The target was a DNA glycosylase/AP lyase H2TH DNA-binding domain-containing protein from Actinomycetota.

Target sequence: MDQARLAGVGNLIADEALWKAGLDPRRPASSLTTAETRRLHRHLRAVVSDLLERGGSHLGDLLAARVPGGRCPRDGEPLARDQVGGRTTWWCPRHQR

Starting nanobody (VHH) binder, numbered sequentially: QVQLVESGGGLVQPGGRLRLSCAASGFTLRIDEMQWYRQSPGTERELVAAIWIKDGDADYGDSVKGRFTISRDNAKTTVYLEMNSLKPEDTATYYCSALTPPRWYWGRGTQVTVSS

Here is the predicted structure of the unmutated complex.
């Protein structure tokens, strides 16, 4: 597996977990409450566990929507896209805060 | 078919209490997490409380922490939101949501109105 594929999996996992936890990816880590951090960690573990249990074909619920014009599978809100921490990041501006 | 049905909403005075229920039926896949959200007209939907179904671990929005409690029944098919010390700011439609990857399911909502 090359480095580009590993980076892509990491981006997907991060976007999925933040989307499930309802957290805006632009927030500094220091701004998360203890509860927000706990929920993020639980969702990260669940996303990784689902990847392992389901194989690669079910990487994420957000995956298909990460395209220009894509919409949040939960809300129908047009997804935001920007560079966050030097990587292209997709998020729902309605429920991720 | 898959359904989430909320109940227990109503009109209550400030300082009062309500108990919301969300009954889940028709689910054949494991439900990972159930949540309560609320929305007032002209505002964004906000997370009120969430519970991890397997172990009952719960999280709360800052505005309700200490006043609201999310719980689940022994059969893991119903979640509750005990709402105490209600304020006018808590007035909203409350929605139940269930995550059973890869899908999210929503109930139709129940109205809570806190007014003198």
């Amino acid at each position: 597996m090359d480095q580009a594929r590993l980076a892509g999996v990491g981006n997907l996992i991060a976007d999925e977990a933040l989307w499930k936890a309802g957290l805006d990816p632009r927030r500094p880590a220091s701004s998360l409450t203890t509860a927000e951090t706990r929920r993020l960690h639980r969702h990260l573990r669940a996303v990784v566990s689902d990847l392992l249990e389901r194989g690669g074909s079910h990487l994420g619920d957000l995956l298909a929507a990460r395209v220009p014009g894509g919409r949040c599978p939960r809300d129908g809100e047009p997804l935001a896209r920007d560079q966050v921490g030097g990587r292209t990041t997709w998020w729902c501006p309605r429920h991720q805060r | 078919q898959v359904q989430l049905v909320e109940s227990g909403g109503g009109l209550v005075q400030p300082g009062g209490r309500l108990r919301l229920s969300c009954a889940a039926s028709g689910f054949t896949l494991r439900i990972d997490e159930m949540q309560w959200y609320r929305q007032s007209p002209g505002t964004e939907r906000e997370l009120v409380a969430a519970i991890w179904i397997k172990d009952g671990d719960a999280d709360y929005g800052d505005s309700v922490k200490g006043r609201f409690t999310i719980s689940r029944d022994n059969a893991k098919t119903t979640v509750y939101l005990e709402m105490n010390s209600l304020k006018p700011e808590d007035t909203a439609t409350y929605y139940c949501s269930a995550l059973t990857p890869p899908r999210w399911y929503w109930g139709r909502g129940t109205q809570v109105t806190v007014s003198s």

All structures and effects described here were predicted by computation and judged at the interface, not measured.

The first candidate changed the binder's W to Y at position 52, D to W at position 57 and P to K at position 102, and the predicted effect on binding was unfavorable. In CDR2, W52 had rested against target R42 and A46, and D57 had formed salt bridges with target R38 and R42. In CDR3, P102 had touched target D61. No reliable pose emerged, so the starting sequence remained the working design.

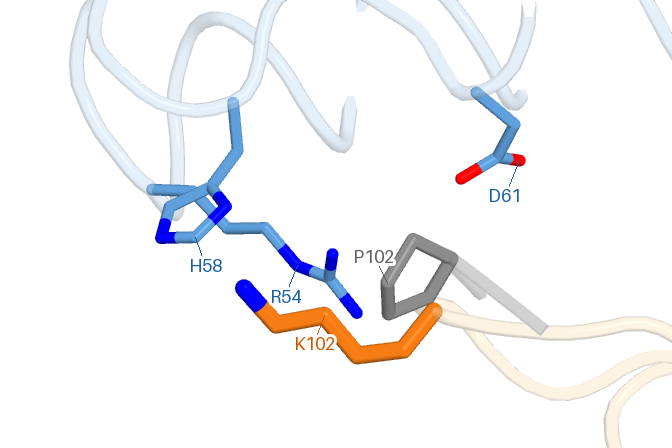
P to K at position 102, overlaid on the earlier pose, with the old side chain gray, the new one orange and target R54, H58 and D61 blue. Dashes in these pictures mark polar contacts in a single prediction; the discussion ignores those that don't recur across predictions.

When D to R at position 57, L to W at position 99 and P to I at position 101 were introduced, binding was predicted to weaken. Binder L99 had lain against target K20, while P101 only grazed target D61. An arginine at 57 might have been repelled by target R38 and R42, but the candidate could not be placed with confidence.

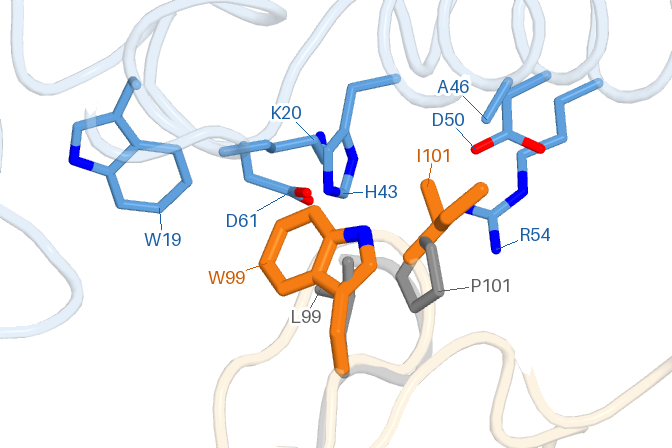
L to W at position 99 and P to I at position 101, overlaid on the earlier pose near target K20 and D61.

The binder with A to D at position 50, W to D at position 52 and D to Y at position 57 was expected to bind less avidly than the working design. The replaced residues had contacted a helix bearing target R38, R39 and R42. Despite the net gain in negative charge opposite these arginines, the pose was uncertain.

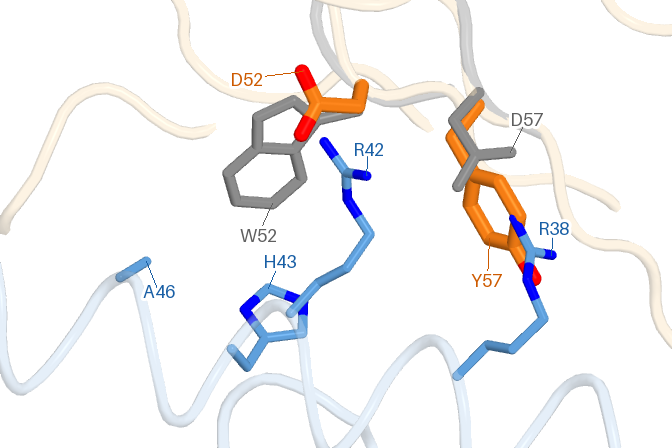
D to Y at position 57 and W to D at position 52, overlaid on the earlier pose near target R38, R42 and A46.

D to Y at position 59 was evaluated alone, and the prediction was neutral. Tyrosine exchanged a salt bridge with target R38 for packing against it and kept contact with target R39, which binder L47 lost. Packing apparently made up for the charge pair, but the change was not kept.

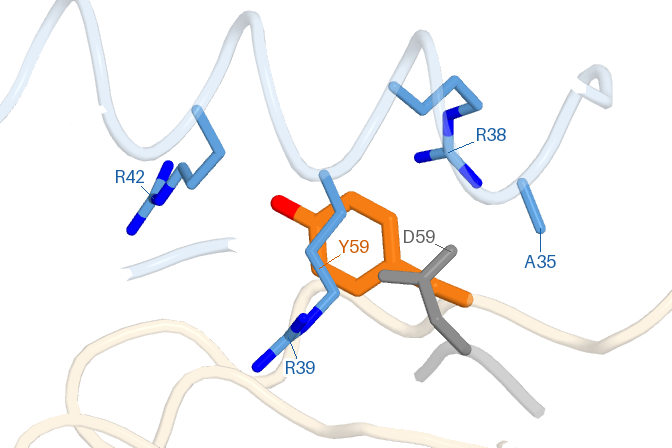
D to Y at position 59, beside target R38 and R39.

With E to D at position 33, D to E at position 55 and P to W at position 102, modelled binding weakened. Binder E33 had paired with target R39 and hydrogen-bonded to target H43, and binder D55 had paired with target R42. Both acids kept their charge but changed their reach. Without a dependable pose, their effects could not be separated from the tryptophan's.

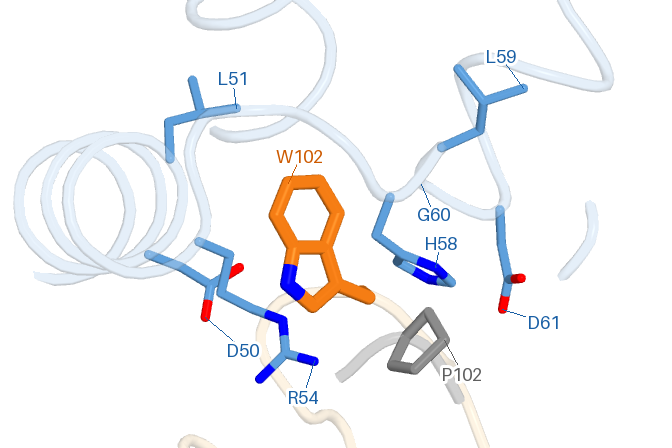
P to W at position 102, near target H58, L59, G60 and D61.

The binder with P to F at position 102 was expected to bind far more avidly, and became the working design. Proline had met only target D61, whereas phenylalanine lay against target loop residues H58, L59 and G60 and formed a backbone-to-backbone hydrogen bond with D61. Proline lacks an amide hydrogen and restricts the backbone, so its removal may have mattered alongside the added ring. The backbone of binder P101 also gained a hydrogen bond to target K20, and binder R103 and E44 reached target D61 and R94, respectively.

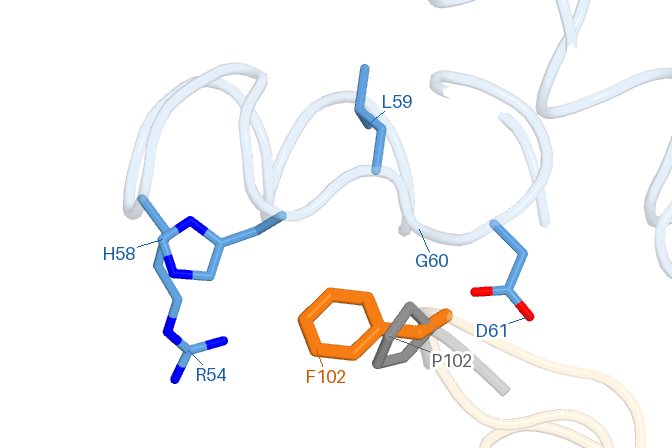
P to F at position 102, beside target H58, L59, G60 and D61.

For D to L at position 57, A to G at position 58 and F to N at position 102, the computed call was strongly favorable, and all three were carried forward. Leucine gave up the salt bridges to target R38 and R42 but still touched R42, while glycine, like alanine, only brushed R38. Asparagine kept the backbone bond to target D61 without the ring's packing, and binder W104 gained contact with target H95. These contacts, mostly losses, did not explain the improvement.

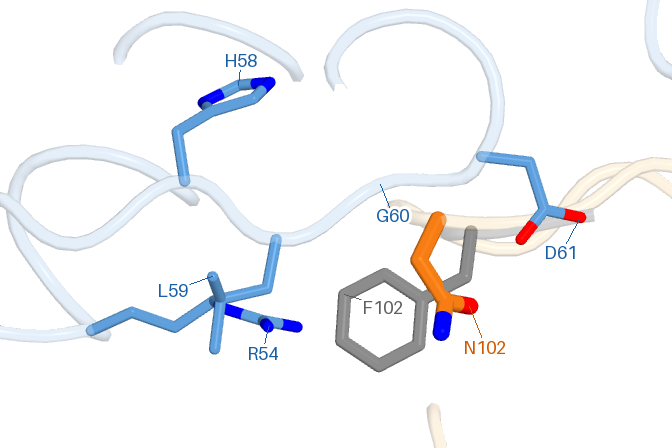
F to N at position 102, beside target H58, L59, G60 and D61.

When D to N at position 55, L to Q at position 99 and R to I at position 103 were introduced, predicted binding weakened sharply. The changes removed the charges that had paired with target R42 and D61, and made the residue facing target K20 polar. Any of these could have contributed, and no trustworthy pose was found.

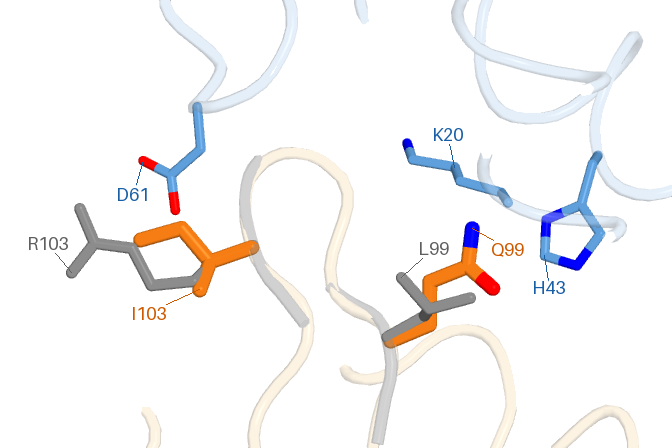
L to Q at position 99 and R to I at position 103, overlaid on the earlier pose near target K20 and D61.

The binder with R to I at position 30, L to F at position 57 and R to S at position 103 was expected to bind far less avidly. Binder R30 had made little contact, and L57 had leaned on target R42. The salt bridge to target D61 again lost its arginine, a plausible cost, although the placement was too uncertain to confirm it.

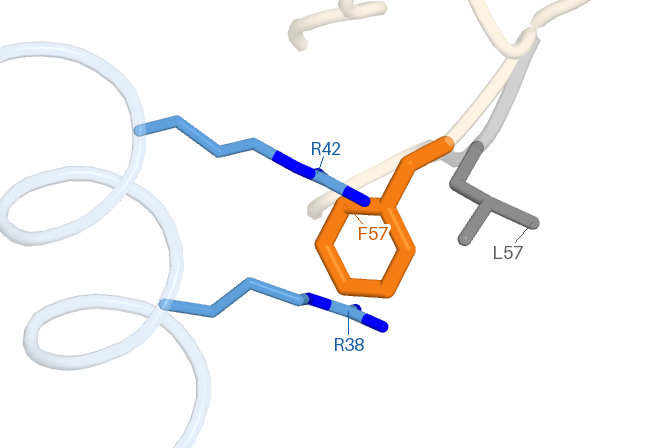
L to F at position 57, overlaid on the earlier pose near target R38 and R42.

D to H at position 32, D to Y at position 59 and N to L at position 102 were evaluated together; the prediction was favorable, and they entered the working design. In CDR1, where aspartate had only skimmed target A46, histidine packed against it and hydrogen-bonded to target D50, plausibly a better match for that acid. Tyrosine gave up salt bridges to target R38 and R42 and lay along target A35, E36 and R39. Leucine kept the backbone bond to target D61 and added packing against target H58 and G60. Binder E44, A50 and W104 each lost a contact, and no single change could be credited.

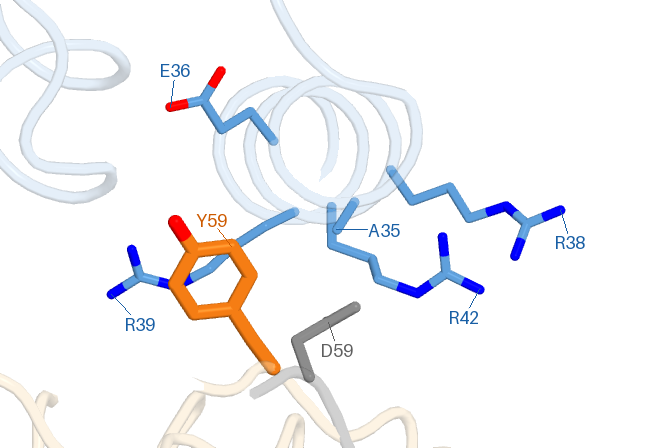
D to Y at position 59, beside target A35, E36 and R39.

With L to F at position 99, binding was predicted to weaken greatly. The ring retained contact with target K20 and reached target H43. However, hydrogen bonds from binder Y37 to target R74 and from binder P101 to target K20 disappeared, as did the contact of binder L57 with target R38. The larger side chain may have nudged the surrounding interface out of position.

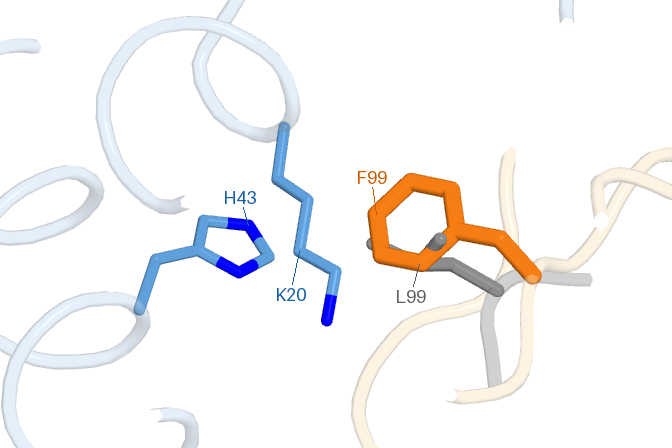
L to F at position 99, beside target K20 and H43.

The binder with L to Q at position 57 was expected to bind about as avidly as the working design, which was retained. Glutamine stayed against target R42 but lost target R38, suggesting that the latter contact mattered little.

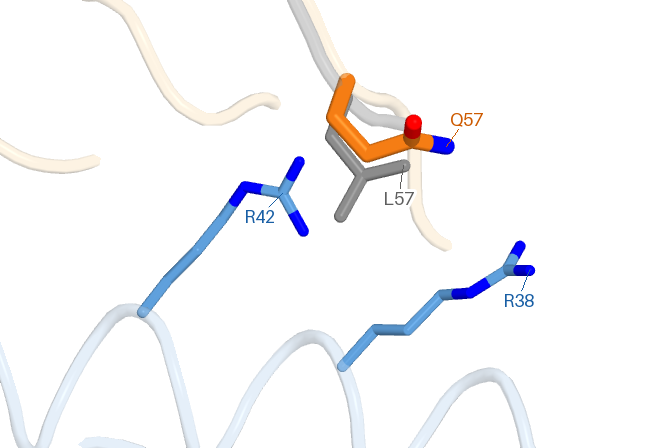
L to Q at position 57, beside target R38 and R42.

For R to Y at position 30, Q to R at position 35 and W to N at position 52, the prediction was strongly unfavorable. Binder R30 had by then formed a salt bridge with target E53, binder Q35 had grazed target R39, and binder W52 had covered target R42, H43 and A46. Lost packing and poorer charge matching were possible causes, but no reliable pose was available to check.

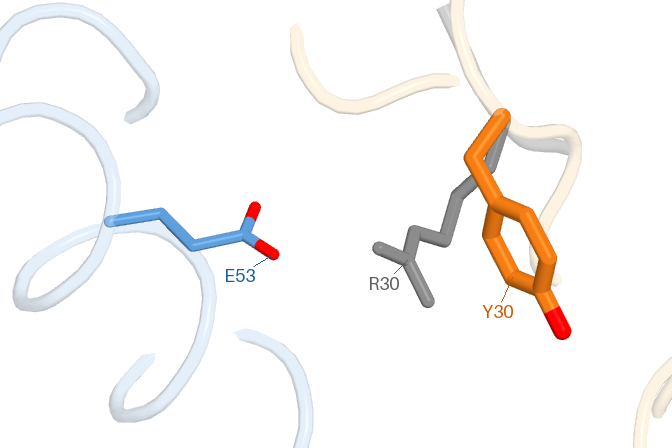
R to Y at position 30, overlaid on the earlier pose near target E53.

When L to I at position 57, L to G at position 99 and P to Y at position 101 were introduced, modelled binding fell steeply. Isoleucine touched only target R42, and glycine lost the packing against target K20. Tyrosine added contacts with target R54 and H58, while the backbone bond to target K20 passed to binder T100. These gains apparently did not offset the losses, which included the salt bridge from binder R103 to target D61.

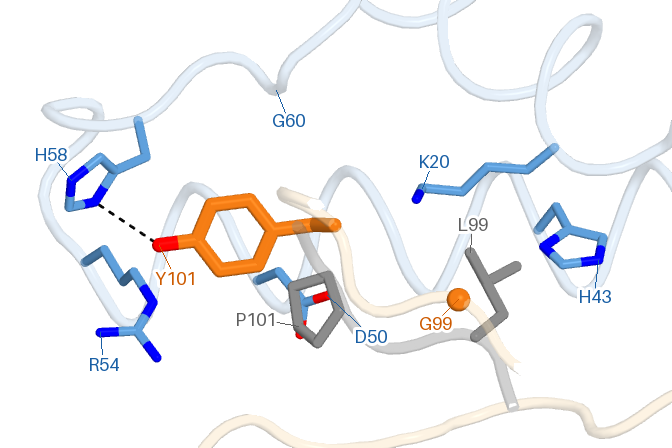
P to Y at position 101 and L to G at position 99, near target K20, D50, R54 and H58.

The binder with L to Y at position 29 was expected to bind about as avidly as the working design. Neither side chain made a lasting contact with the target from this CDR1 position, and the change was not kept.

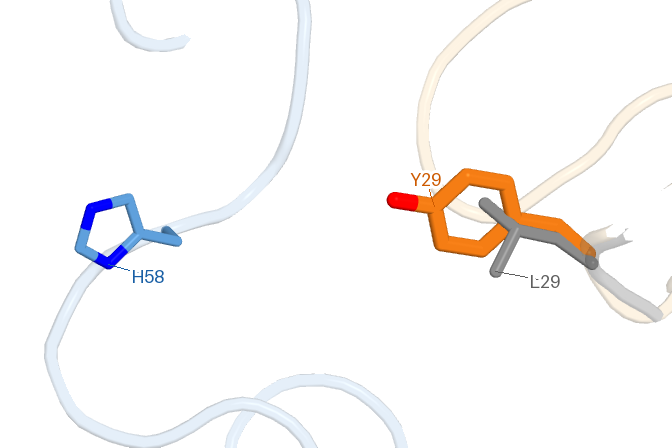
L to Y at position 29, shown with target H58.

H to N at position 32, E to Y at position 33 and L to R at position 57 were evaluated together, and the computed call was strongly unfavorable. They replaced the partners of target D50, R39 and H43 and put a positive charge where leucine had met target R38 and R42. Charge mismatch was a reasonable suspicion, though the pose was unresolved.

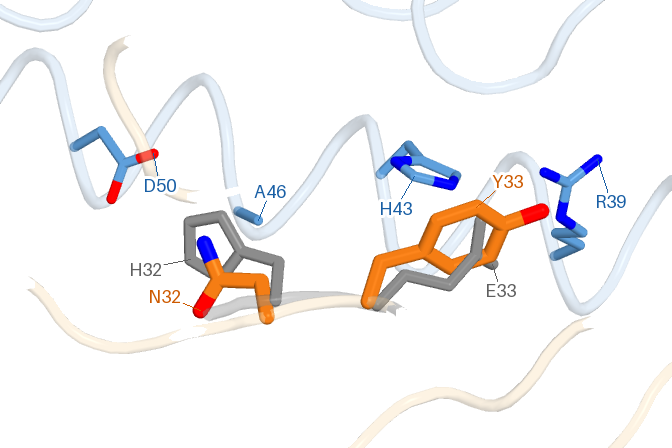
E to Y at position 33 and H to N at position 32, overlaid on the earlier pose near target R39, H43 and D50.

With H to Y at position 32, L to D at position 57 and L to R at position 102, binding was predicted to weaken greatly. Aspartate restored the salt bridges to target R38 and R42, but tyrosine lost the hydrogen bond to target D50. Arginine gave up leucine's loop packing and backbone bond and sat near target R54, probably a repulsive pairing. Binder R103 also traded its salt bridge with target D61 for a backbone hydrogen bond.

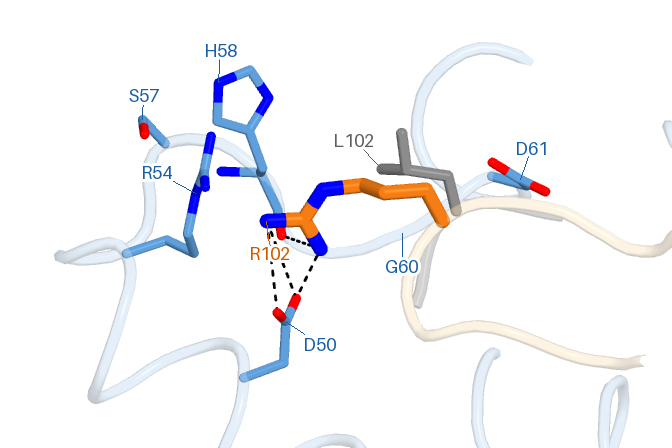
L to R at position 102, near target R54, H58, G60 and D61.

The binder with W to D at position 52 was expected to bind far less avidly than the working design. Tryptophan had spanned target R42, H43 and A46, whereas aspartate touched only R42 and formed no salt bridge. Binder L57 also lost target R38. This stretch of helix seemed to favor a broad ring over a small complementary charge.

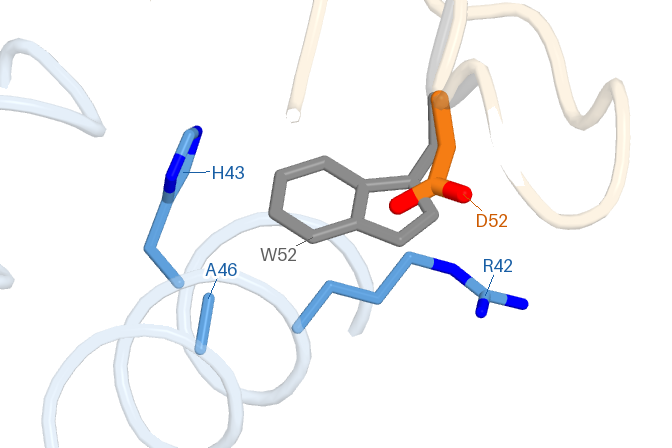
W to D at position 52, beside target R42, H43 and A46.

The best design overall was the tenth candidate, predicted to bind far better than the start. Its net changes were D to H at position 32, D to L at position 57, A to G at position 58, D to Y at position 59 and P to L at position 102.

Final sequence: QVQLVESGGGLVQPGGRLRLSCAASGFTLRIHEMQWYRQSPGTERELVAAIWIKDGLGYYGDSVKGRFTISRDNAKTTVYLEMNSLKPEDTATYYCSALTPLRWYWGRGTQVTVSS

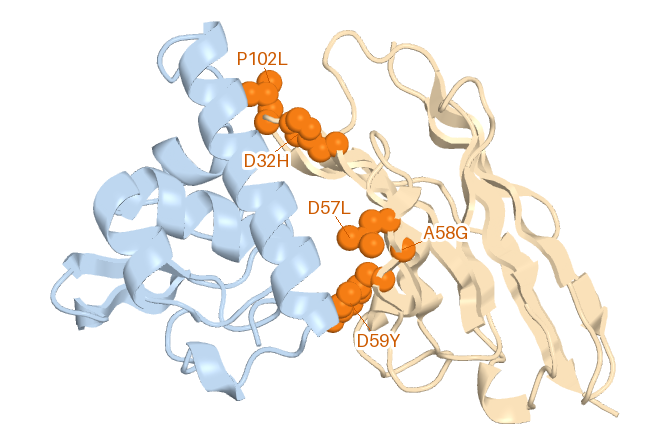
The final complex, with the target pale blue, the binder pale orange and side chains that differ from the start as orange spheres.

Against the target's arginine-rich helix, the predictions favored a large aromatic at binder position 52, flanked by E33 and D55 pairing with target R39 and R42, and by H32 bonding to target D50. Those three flanking positions were changed only in combinations, so their individual importance was less certain. Not every target arginine needed an acid: leucine or glutamine served at binder position 57, and tyrosine at 59.

In CDR3, the predictions favored leucine at 99 against target K20, arginine at 103 against target D61, and a residue at 102 whose backbone bonded to that aspartate, as phenylalanine, asparagine and leucine did. The binder's unvaried aromatics Y37, W104 and W106 surrounded target R74. The clearest things to avoid were a small acid at 52 and a bulky ring at 99. Positive charge at 57 or 102, and loss of the arginine at 103, also appeared only in candidates predicted to bind worse, though always alongside other changes.